Target, the transcription and mRNA export factor ENY2 from Neocopepoda: MSAAASSSTPGSSSSSGHAEVKSLLHQRLIESGEKERLKEHLKTRLVECGWRDQLKLSAKEIIRQKGLEHVKLDELIAEITPKGRATVPDAVKRELLARIKDFLAQQENI
Starting binder, a nanobody numbered sequentially along its chain: QVQLVESGGGLVQPGRSLRLSCAASGYSVSGYNNAWYRQAPGKQRELVASILGDGTPLYADSVKGRFTISRDNGKNTVYLQMNSLKPEDTAVYYCNVVQSGYWGQGTQVTVSS

The two are predicted to dock like this:
């Protein structure tokens, strides 16, 4: 079986610097604790904007319509996830982007 | 600038009805999730009713059958018809357009004899 033969070649030839910058930014986000602060900001703002309550109510209605014995967890998640993604408030998205942009501006090697 | 203005609250006796209005400006109510929440003194804000972008209404169990949410896209306004009001419905009622991330200032509803 020849499954492992090509795994080391393309990454070396395609190193344009963008992959290194993304990886370094991600590592610095983790090490600084900023990634966790961004996650907490997102969670808090989604609750404050009513996003979580609306999805909970939507999920309850799906369960009621299908009946508890017929609802599979994977199917519920698959139905709810696009609804959640589609309703993230624009204001929250802008806040997160602004914080990431400010964080990036503070990074000397990026 | 997004602005949501609730109106229609007041003092009413149990068993009576009120209709709340939420006039939006700076953001369309059409095609988005619109909701009414309420907050009684000393309690957390709770979702009462929502009308989804596709027009599907959803209700909390405590108000199902008594309250009706509706939307007039032409007036950019969301309504909450509240029938058979009870003292436990006493609260400040807030409207919200979820995708905007903004809330109104609220309108007081008091149900008391």
């Amino acid at each position: 079986m020849s499954a492992a033969a090509s795994s080391s070649t393309p990454g070396s030839s395609s190193s344009s610097g963008h992959a290194e910058v993304k990886s370094l930014l991600h590592q610095r986000l983790i090490e600084s604790g900023e990634k966790e602060r961004l996650k907490e900001h997102l969670k808090t703002r989604l609750v404050e904007c009513g996003w979580r309550d609306q999805l909970k109510l939507s999920a309850k209605e799906i369960i009621r319509q299908k009946g508890l014995e017929h609802v599979k967890l994977d199917e519920l998640i698959a139905e709810i996830t696009p609804k959640g993604r589609a309703t993230v408030p624009d204001a929250v998205k802008r806040e997160l982007l602004a914080r990431i942009k400010d964080f990036l501006a503070q990074q000397e090697n990026i | 600038q997004v602005q949501l203005v609730e109106s229609g609250g007041g003092l009413v006796q149990p068993g009576r009805s009120l209709r709340l209005s939420c006039a939006a400006s700076g953001y369309s109510v059409s095609g988005y999730n619109n909701a009414w929440y309420r907050q009684a003194p000393g309690k957390q804000r709770e979702l009462v009713a929502s009308i989804l972008g596709d027009g599907t209404p959803l209700y909390a169990d405590s108000v199902k059958g008594r309250f009706t949410i509706s939307r007039d896209n032409g007036k950019n306004t969301v309504y909450l018809q509240m029938n058979s009001l009870k003292p436990e419905d006493t609260a400040v009622y807030y409207c919200n357009v979820v995708q905007s991330g903004y809330w109104g200032q609220g309108t007081q509803v008091t149900v008391s004899s």

Every structure and every binding outcome described here was calculated by a model; none was measured in a laboratory.

## Trial 1: S to Y at position 50 and S to N at position 100

The starting design is the first baseline, and two changes are made to it together: S to Y at position 50, in the second binding loop (CDR2), and S to N at position 100, in the third (CDR3). The pair scores far below the baseline in the model, which stays as it was. In the baseline, the binder's S50 hydrogen-bonds to the target's Q54, a helix residue, while S100 only grazes the target's A91. The variant has no reliably predicted placement, so its new contacts cannot be read. Tyrosine is much larger than serine and may not fit where S50 sat, but the trial does not separate the two changes.

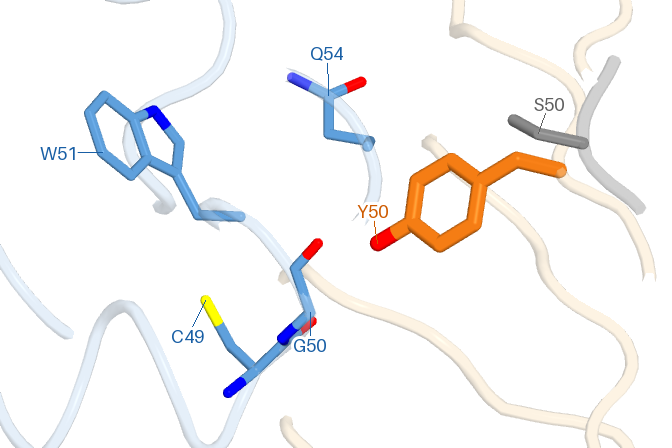
S to Y at position 50, with the old side chain in gray, the new one in orange and the target's C49, G50, W51 and Q54 in blue. Throughout, dashed lines are the polar contacts of just the one model drawn; the text follows the consensus of the predictions, so the two can differ.

## Trial 2: L to Y at position 52

This single change, L to Y at position 52, is also in CDR2. Predicted affinity decreases plainly, and the baseline is kept. L52 makes only light contact with the target's Q54 and S58, so there is little direct interaction to lose. The model does not settle on a dependable position for Y52. A plausible reading is that the larger, aromatic side chain is harder to accommodate here than leucine.

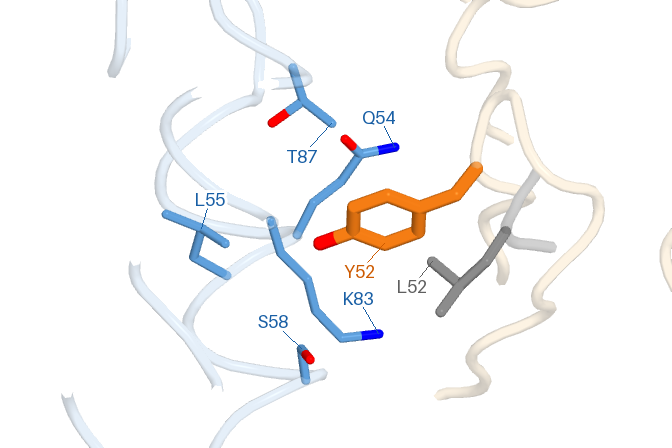
L to Y at position 52, shown with the target's Q54, L55, S58, K83 and T87.

## Trial 3: L to H at position 52 and Y to P at position 59

Both changes fall in CDR2: L to H at position 52 and Y to P at position 59. Together they make the binder much less likely to bind, by the model, and the baseline is unchanged. Beforehand, L52 lightly meets the target's Q54 and S58, and Y59 lightly meets its L57. Neither replacement can be placed with confidence. Proline restricts the backbone, which may disturb the loop, though the histidine could equally be responsible.

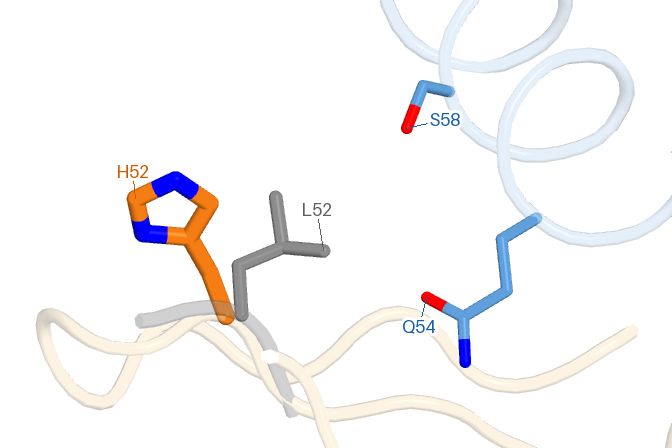
L to H at position 52, with the variant laid onto the earlier design's pose beside the target's Q54 and S58.

## Trial 4: L to I at position 52

Position 52 now changes alone, from L to I. The variant scores about level with the baseline in the model, and the change is not carried forward. The light touch of L52 on the target's Q54 and S58 gives way to no lasting contact at all. Leucine and isoleucine are similar in size and equally greasy, which probably explains why the exchange is tolerated.

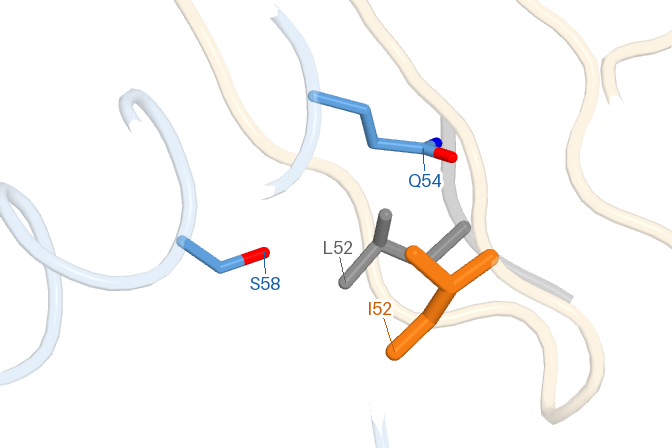
L to I at position 52, shown with the target's Q54 and S58.

## Trial 5: N to K at position 33 and Y to D at position 59

Here N becomes K at position 33, in the first binding loop (CDR1), and Y becomes D at position 59 in CDR2. The pair scores far below the baseline in the model, so neither change is kept. The baseline's N33 hydrogen-bonds to the target's Q54, and Y59 has a slight contact with L57. The variant's interface is too uncertain to say what replaces them. Both changes bring in a charge where there was none, which may be costly, but their effects cannot be told apart.

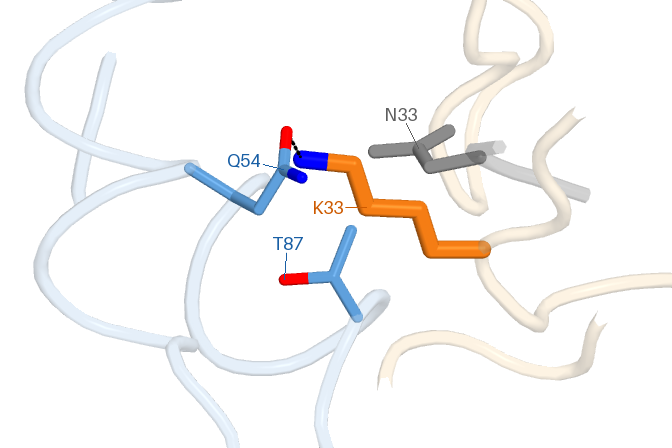
N to K at position 33, shown with the target's Q54 and T87.

## Trial 6: N to Q at position 33

The change is N to Q at position 33, on its own. Predicted affinity decreases, and N33 stays in the baseline. The contacts do not explain this: Q33 still hydrogen-bonds to the target's Q54 and even rests against it more closely. Glutamine carries the same amide group as asparagine on a longer side chain, so the extra length may carry a cost that the contacts do not reveal.

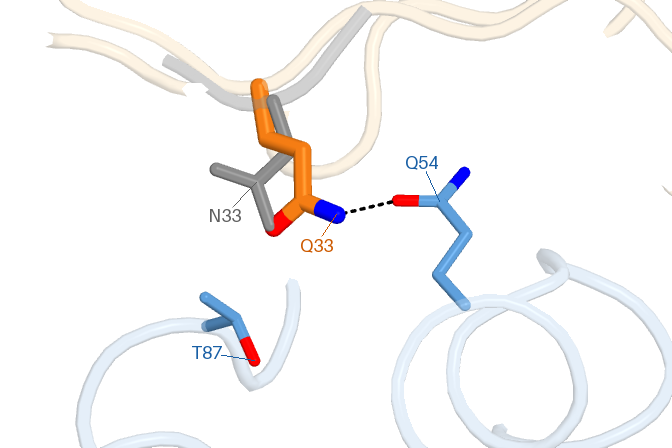
N to Q at position 33, shown with the target's Q54 and T87.

## Trial 7: N to S at position 33 and S to N at position 50

Two polar residues are replaced by other polar residues: N to S at position 33 and S to N at position 50. The variant is less likely to bind, by the model, and the baseline stands. S33 keeps a hydrogen bond to the target's Q54, but N50 merely lies against Q54, where S50 had bonded to it. Farther away, the binder's N96 loses its hydrogen bond to the backbone of the target's C49, and W103 loses its contact with C49. Those losses are a likely source of the drop, though which change causes them is unclear.

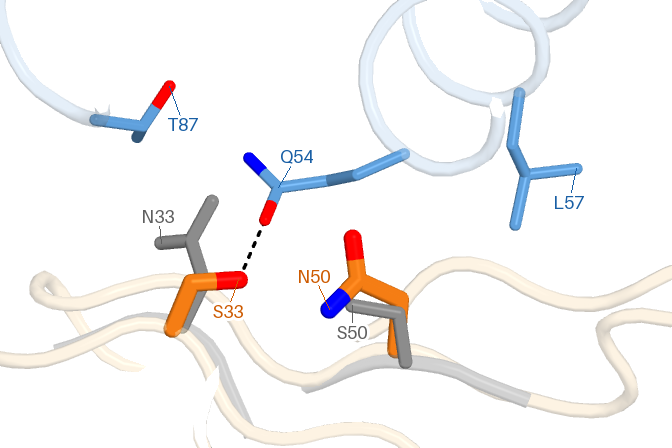
S to N at position 50 and N to S at position 33, shown with the target's Q54, L57 and T87.

## Trial 8: L to F at position 58

L to F at position 58 is a single change near the end of CDR2. It scores far below the baseline in the model, which keeps its leucine. L58 lies against three residues on one target helix: L57, S58 and E61. With phenylalanine, the model no longer gives a trustworthy arrangement. Phenylalanine is also hydrophobic, so the trouble is more likely its size and shape than any loss of greasiness.

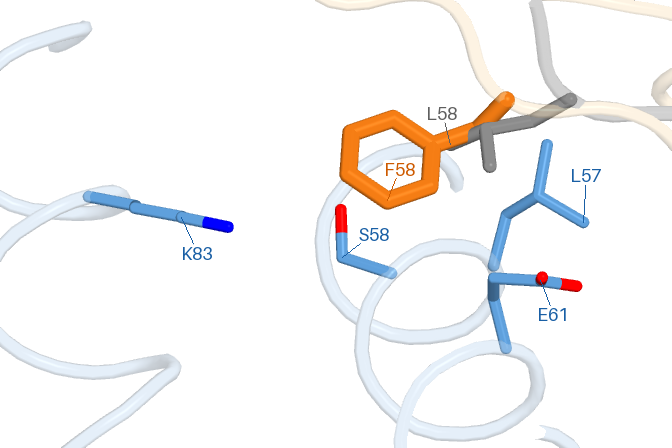
L to F at position 58, shown with the target's L57, S58, E61 and K83.

## Trial 9: A to T at position 35

The change is A to T at position 35, at the end of CDR1. Predicted affinity decreases, and the alanine is retained. The listed contact is the same before and after, a faint touch on the target's Q54, so it offers no explanation. Threonine is bulkier and more polar than alanine, and that may sit badly among the binder's own residues.

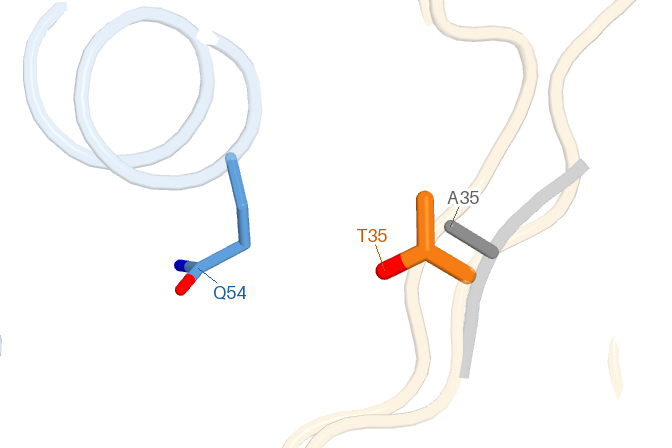
A to T at position 35, shown with the target's Q54.

## Trial 10: Q to N at position 99

Q to N at position 99 is a single change in CDR3. The variant is much less likely to bind, by the model, and Q99 remains. In the baseline, the side chain of Q99 rests on the target's T87, while its backbone hydrogen-bonds to the backbone of D90. N99 cannot be placed dependably. Since the amide group is the same, the shorter reach of asparagine is the natural suspect.

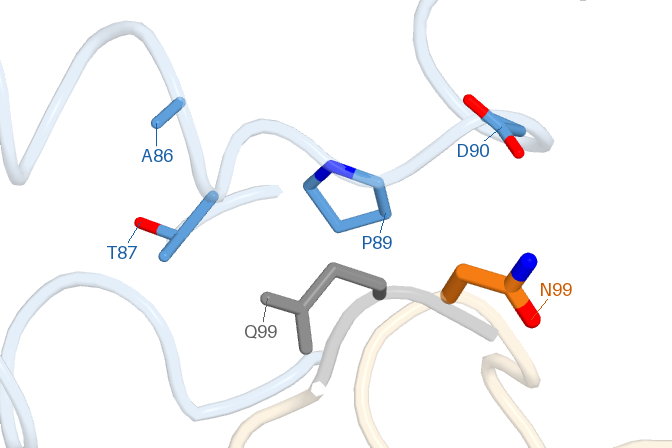
Q to N at position 99, with the variant laid onto the earlier design's pose beside the target's A86, T87, P89 and D90.

## Trial 11: Y to F at position 27 and S to H at position 50

Y becomes F at position 27 in CDR1, and S becomes H at position 50 in CDR2. Together they score far below the baseline in the model, and both are dropped. Y27 has only a slight contact with the target's D90, whereas S50 hydrogen-bonds to Q54. The predicted pose of the variant is too unsure to show what became of either. Histidine is considerably larger than serine and may crowd the spot, but the loss of tyrosine's hydroxyl at position 27 could also contribute.

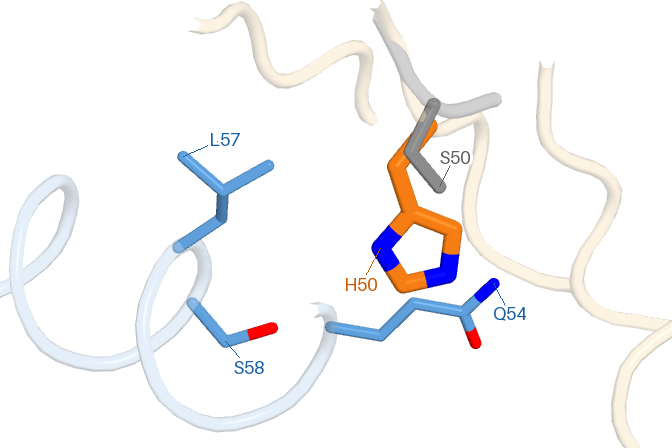
S to H at position 50, shown with the target's Q54, L57 and S58.

## Trial 12: L to M at position 58 and N to W at position 96

This trial joins L to M at position 58 in CDR2 with N to W at position 96 in CDR3. Predicted affinity decreases sharply, and the baseline is untouched. L58 covers the target's L57, S58 and E61, and the side chain of N96 hydrogen-bonds to the backbone of C49. No firm contacts can be assigned to either new residue. Tryptophan is far bulkier than asparagine and lacks its amide, a likely problem, yet the methionine may share the blame.

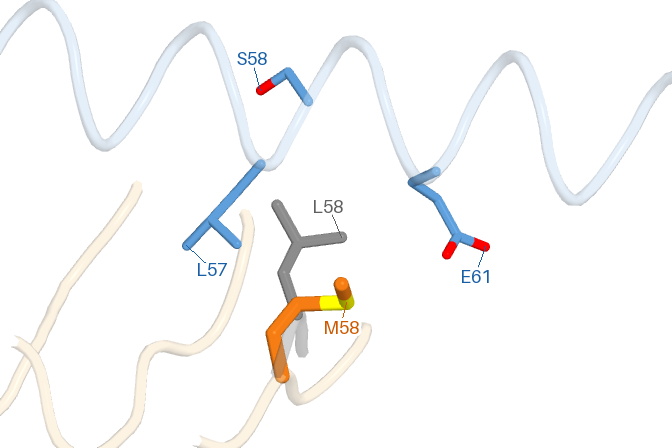
L to M at position 58, shown with the target's L57, S58 and E61.

## Trial 13: L to P at position 58

Position 58 changes alone again, this time from L to P. The variant scores far below the baseline in the model, and leucine stays. The baseline's contact with the target's L57, S58 and E61 cannot be traced in the new model, whose placement is unreliable. Proline is smaller than leucine and stiffens the backbone, so it probably cannot cover the same surface.

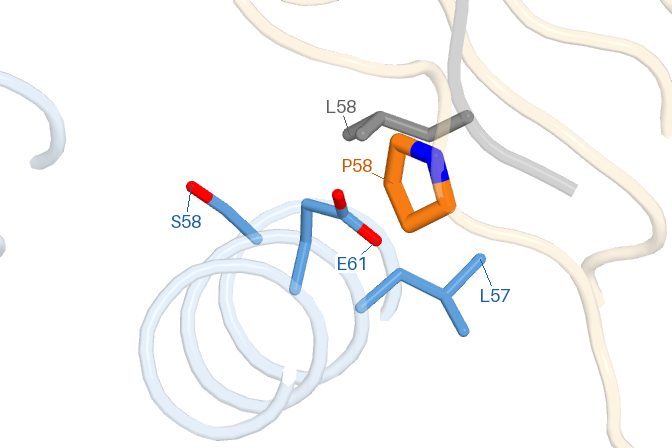
L to P at position 58, shown with the target's L57, S58 and E61.

## Trial 14: S to R at position 50 and L to F at position 52

Two CDR2 residues change together: S to R at position 50 and L to F at position 52. The pair is much less likely to bind, by the model, and neither is carried forward. S50 supplies a hydrogen bond to the target's Q54, and L52 lightly meets Q54 and S58. What the replacements do is not predicted clearly. Both are larger than the residues they replace, so crowding is a fair guess, with no way to divide it between them.

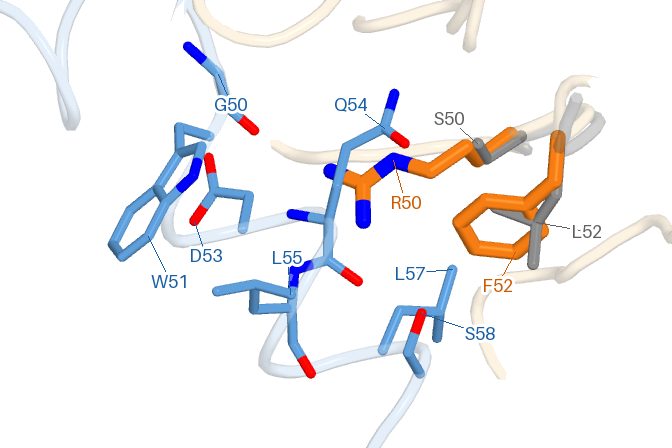
L to F at position 52 and S to R at position 50, with the variant laid onto the earlier design's pose beside the target's G50, W51, D53, Q54, L55, L57 and S58.

## Trial 15: N to G at position 34

The change is N to G at position 34, in CDR1. Predicted affinity increases, and the variant with G34 becomes the new baseline. Residue 34 itself has only a faint contact with the target's Q54, before and after. The visible difference lies elsewhere: the binder's Y37, a framework residue, now also rests against the target's G50. Glycine has no side chain and gives the backbone more freedom, which may let the neighboring residues settle better.

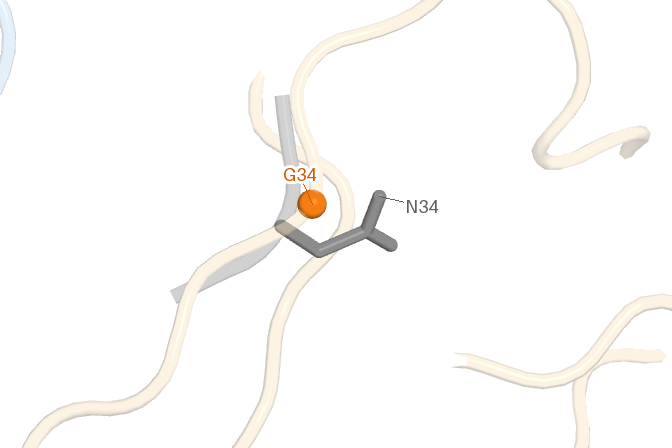
N to G at position 34, where no target residue is close enough to be drawn.

## Trial 16: V to L at position 98 and S to K at position 100

Two CDR3 changes are made to the G34 baseline: V to L at position 98 and S to K at position 100. The pair scores above the baseline in the model, so both join G34 in the new baseline. L98 reaches the target's W51 and T87 as well as Q54, the only one of the three that V98 lay against. K100 forms a salt bridge with D90, where S100 had only slight contacts. Y37 and N96 each gain a hydrogen bond to Q54. In exchange, Y27 loses a hydrogen bond to D90, S50 loses its own to Q54, and Y37 no longer rests on G50. A larger greasy contact and a pairing of opposite charges are both plausible benefits, but their shares are unknown.

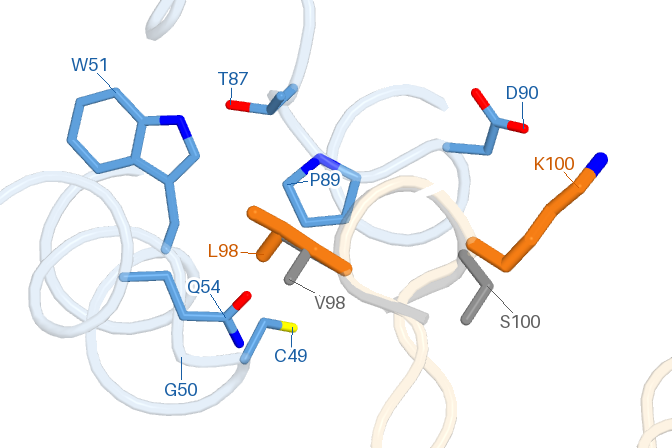
V to L at position 98 and S to K at position 100, shown with the target's C49, G50, W51, Q54, T87, P89 and D90.

## Trial 17: Y to W at position 102

Y to W at position 102 is a single change late in CDR3. Its score is nearly the same as the baseline's in the model, and Y102 is kept. The tyrosine only skims the target's R94, and the tryptophan makes no stable contact, while L98 gains one with C49. With so little riding on this side chain, swapping one large aromatic for another would be expected to matter little.

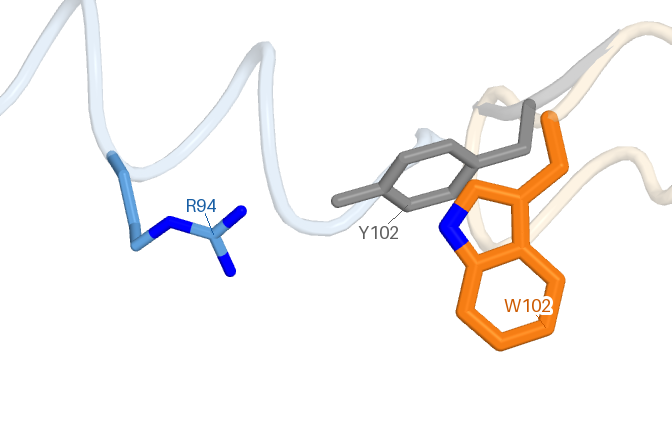
Y to W at position 102, shown with the target's R94.

## Trial 18: Q to N at position 99

Q to N at position 99 returns, now made on the baseline that carries G34, L98 and K100. Predicted affinity again decreases by a large margin, and Q99 stays. The baseline still has the side chain of Q99 against the target's T87 and the backbone-to-backbone hydrogen bond with D90. Once more, N99 has no dependable placement. The shorter side chain remains the likeliest reason, and the new neighbors at positions 98 and 100 do not make up for it.

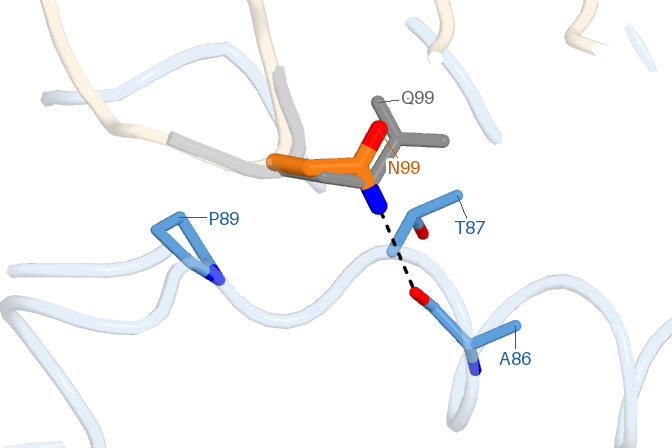
Q to N at position 99 in the later baseline, shown with the target's A86, T87 and P89.

## Trial 19: A to N at position 35 and L to F at position 98

The changes are A to N at position 35 in CDR1 and L to F at position 98 in CDR3. Together they are much less likely to bind, by the model, and the baseline stands. Yet contacts are gained: N35 and N33 both hydrogen-bond to the target's Q54, and F98 spreads over C49, G50 and P89 as well as W51, Q54 and T87. Against that, Y37 loses its hydrogen bonds to Q54 and to the backbone of G50, and its contact with D53. Losing Y37's contacts may outweigh the gains, but neither change can be singled out.

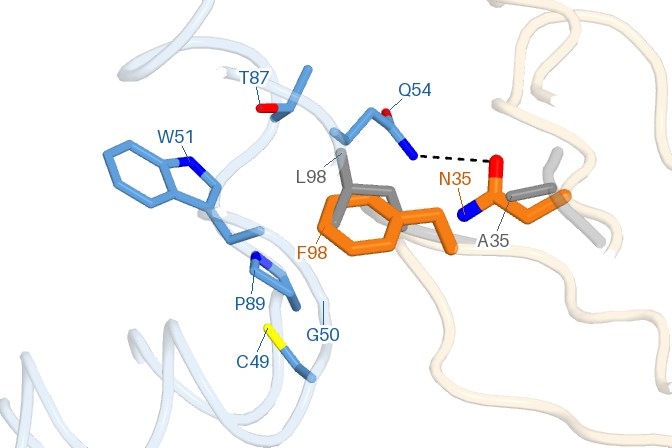
L to F at position 98 and A to N at position 35, shown with the target's C49, G50, W51, Q54, T87 and P89.

## The best design

The best design is the baseline from trial 16, which carries G34, L98 and K100. It scores far above the starting design in the model, with moderate confidence in its predicted interface.

Final binder: QVQLVESGGGLVQPGRSLRLSCAASGYSVSGYNGAWYRQAPGKQRELVASILGDGTPLYADSVKGRFTISRDNGKNTVYLQMNSLKPEDTAVYYCNVLQKGYWGQGTQVTVSS

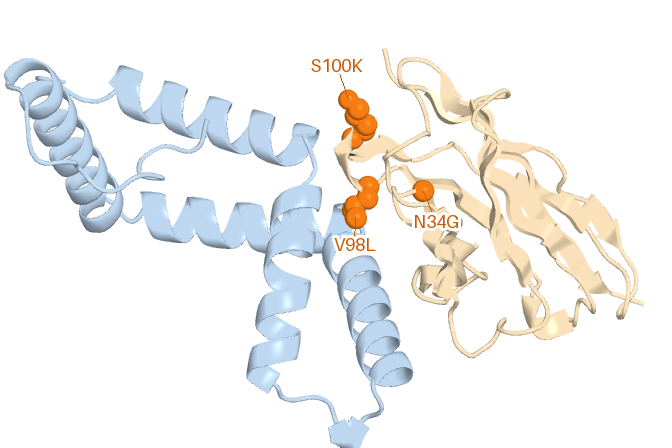
The whole final complex, with the target in pale blue, the binder in pale orange and the side chains that differ from the start as orange spheres.

## What this target wants from a binder

The predictions favor a snug, mostly uncharged surface against the target's helix around Q54, L57 and E61, with CDR3 reaching T87 and D90.

Position 58 calls for leucine. Phenylalanine and proline each fail badly there in the model, and methionine does too, though only alongside a tryptophan at position 96. Position 99 favors glutamine: asparagine, the only alternative tried, is far worse in two different baselines. At position 98, leucine is favored over valine when lysine arrives at position 100, where a positive charge can meet the target's D90. Phenylalanine at 98 touches more of the target but comes with a large predicted loss, in a trial that also alters position 35.

In CDR1, glycine suits position 34, and alanine at 35 is better than threonine. Asparagine is the best residue tried at position 33, although its hydrogen bond to Q54 is absent from the final interface, so that bond alone cannot explain the preference. In CDR2, position 52 accepts leucine or isoleucine but not tyrosine. Serine at 50 outperforms all its replacements, each tested with a second change, so its own importance remains unsettled. Position 102 tolerates either tyrosine or tryptophan.

The framework residues Y37, R45, L47 and W103 also contribute contacts, but none was varied. Nor was K64, which sits near the target's R64, a pairing of like charges that could be unfavorable.

What to avoid, then, is added bulk in CDR2, a shortened side chain at position 99, and judging a change by its number of contacts alone: a new contact helps little if it displaces a neighbor such as Y37.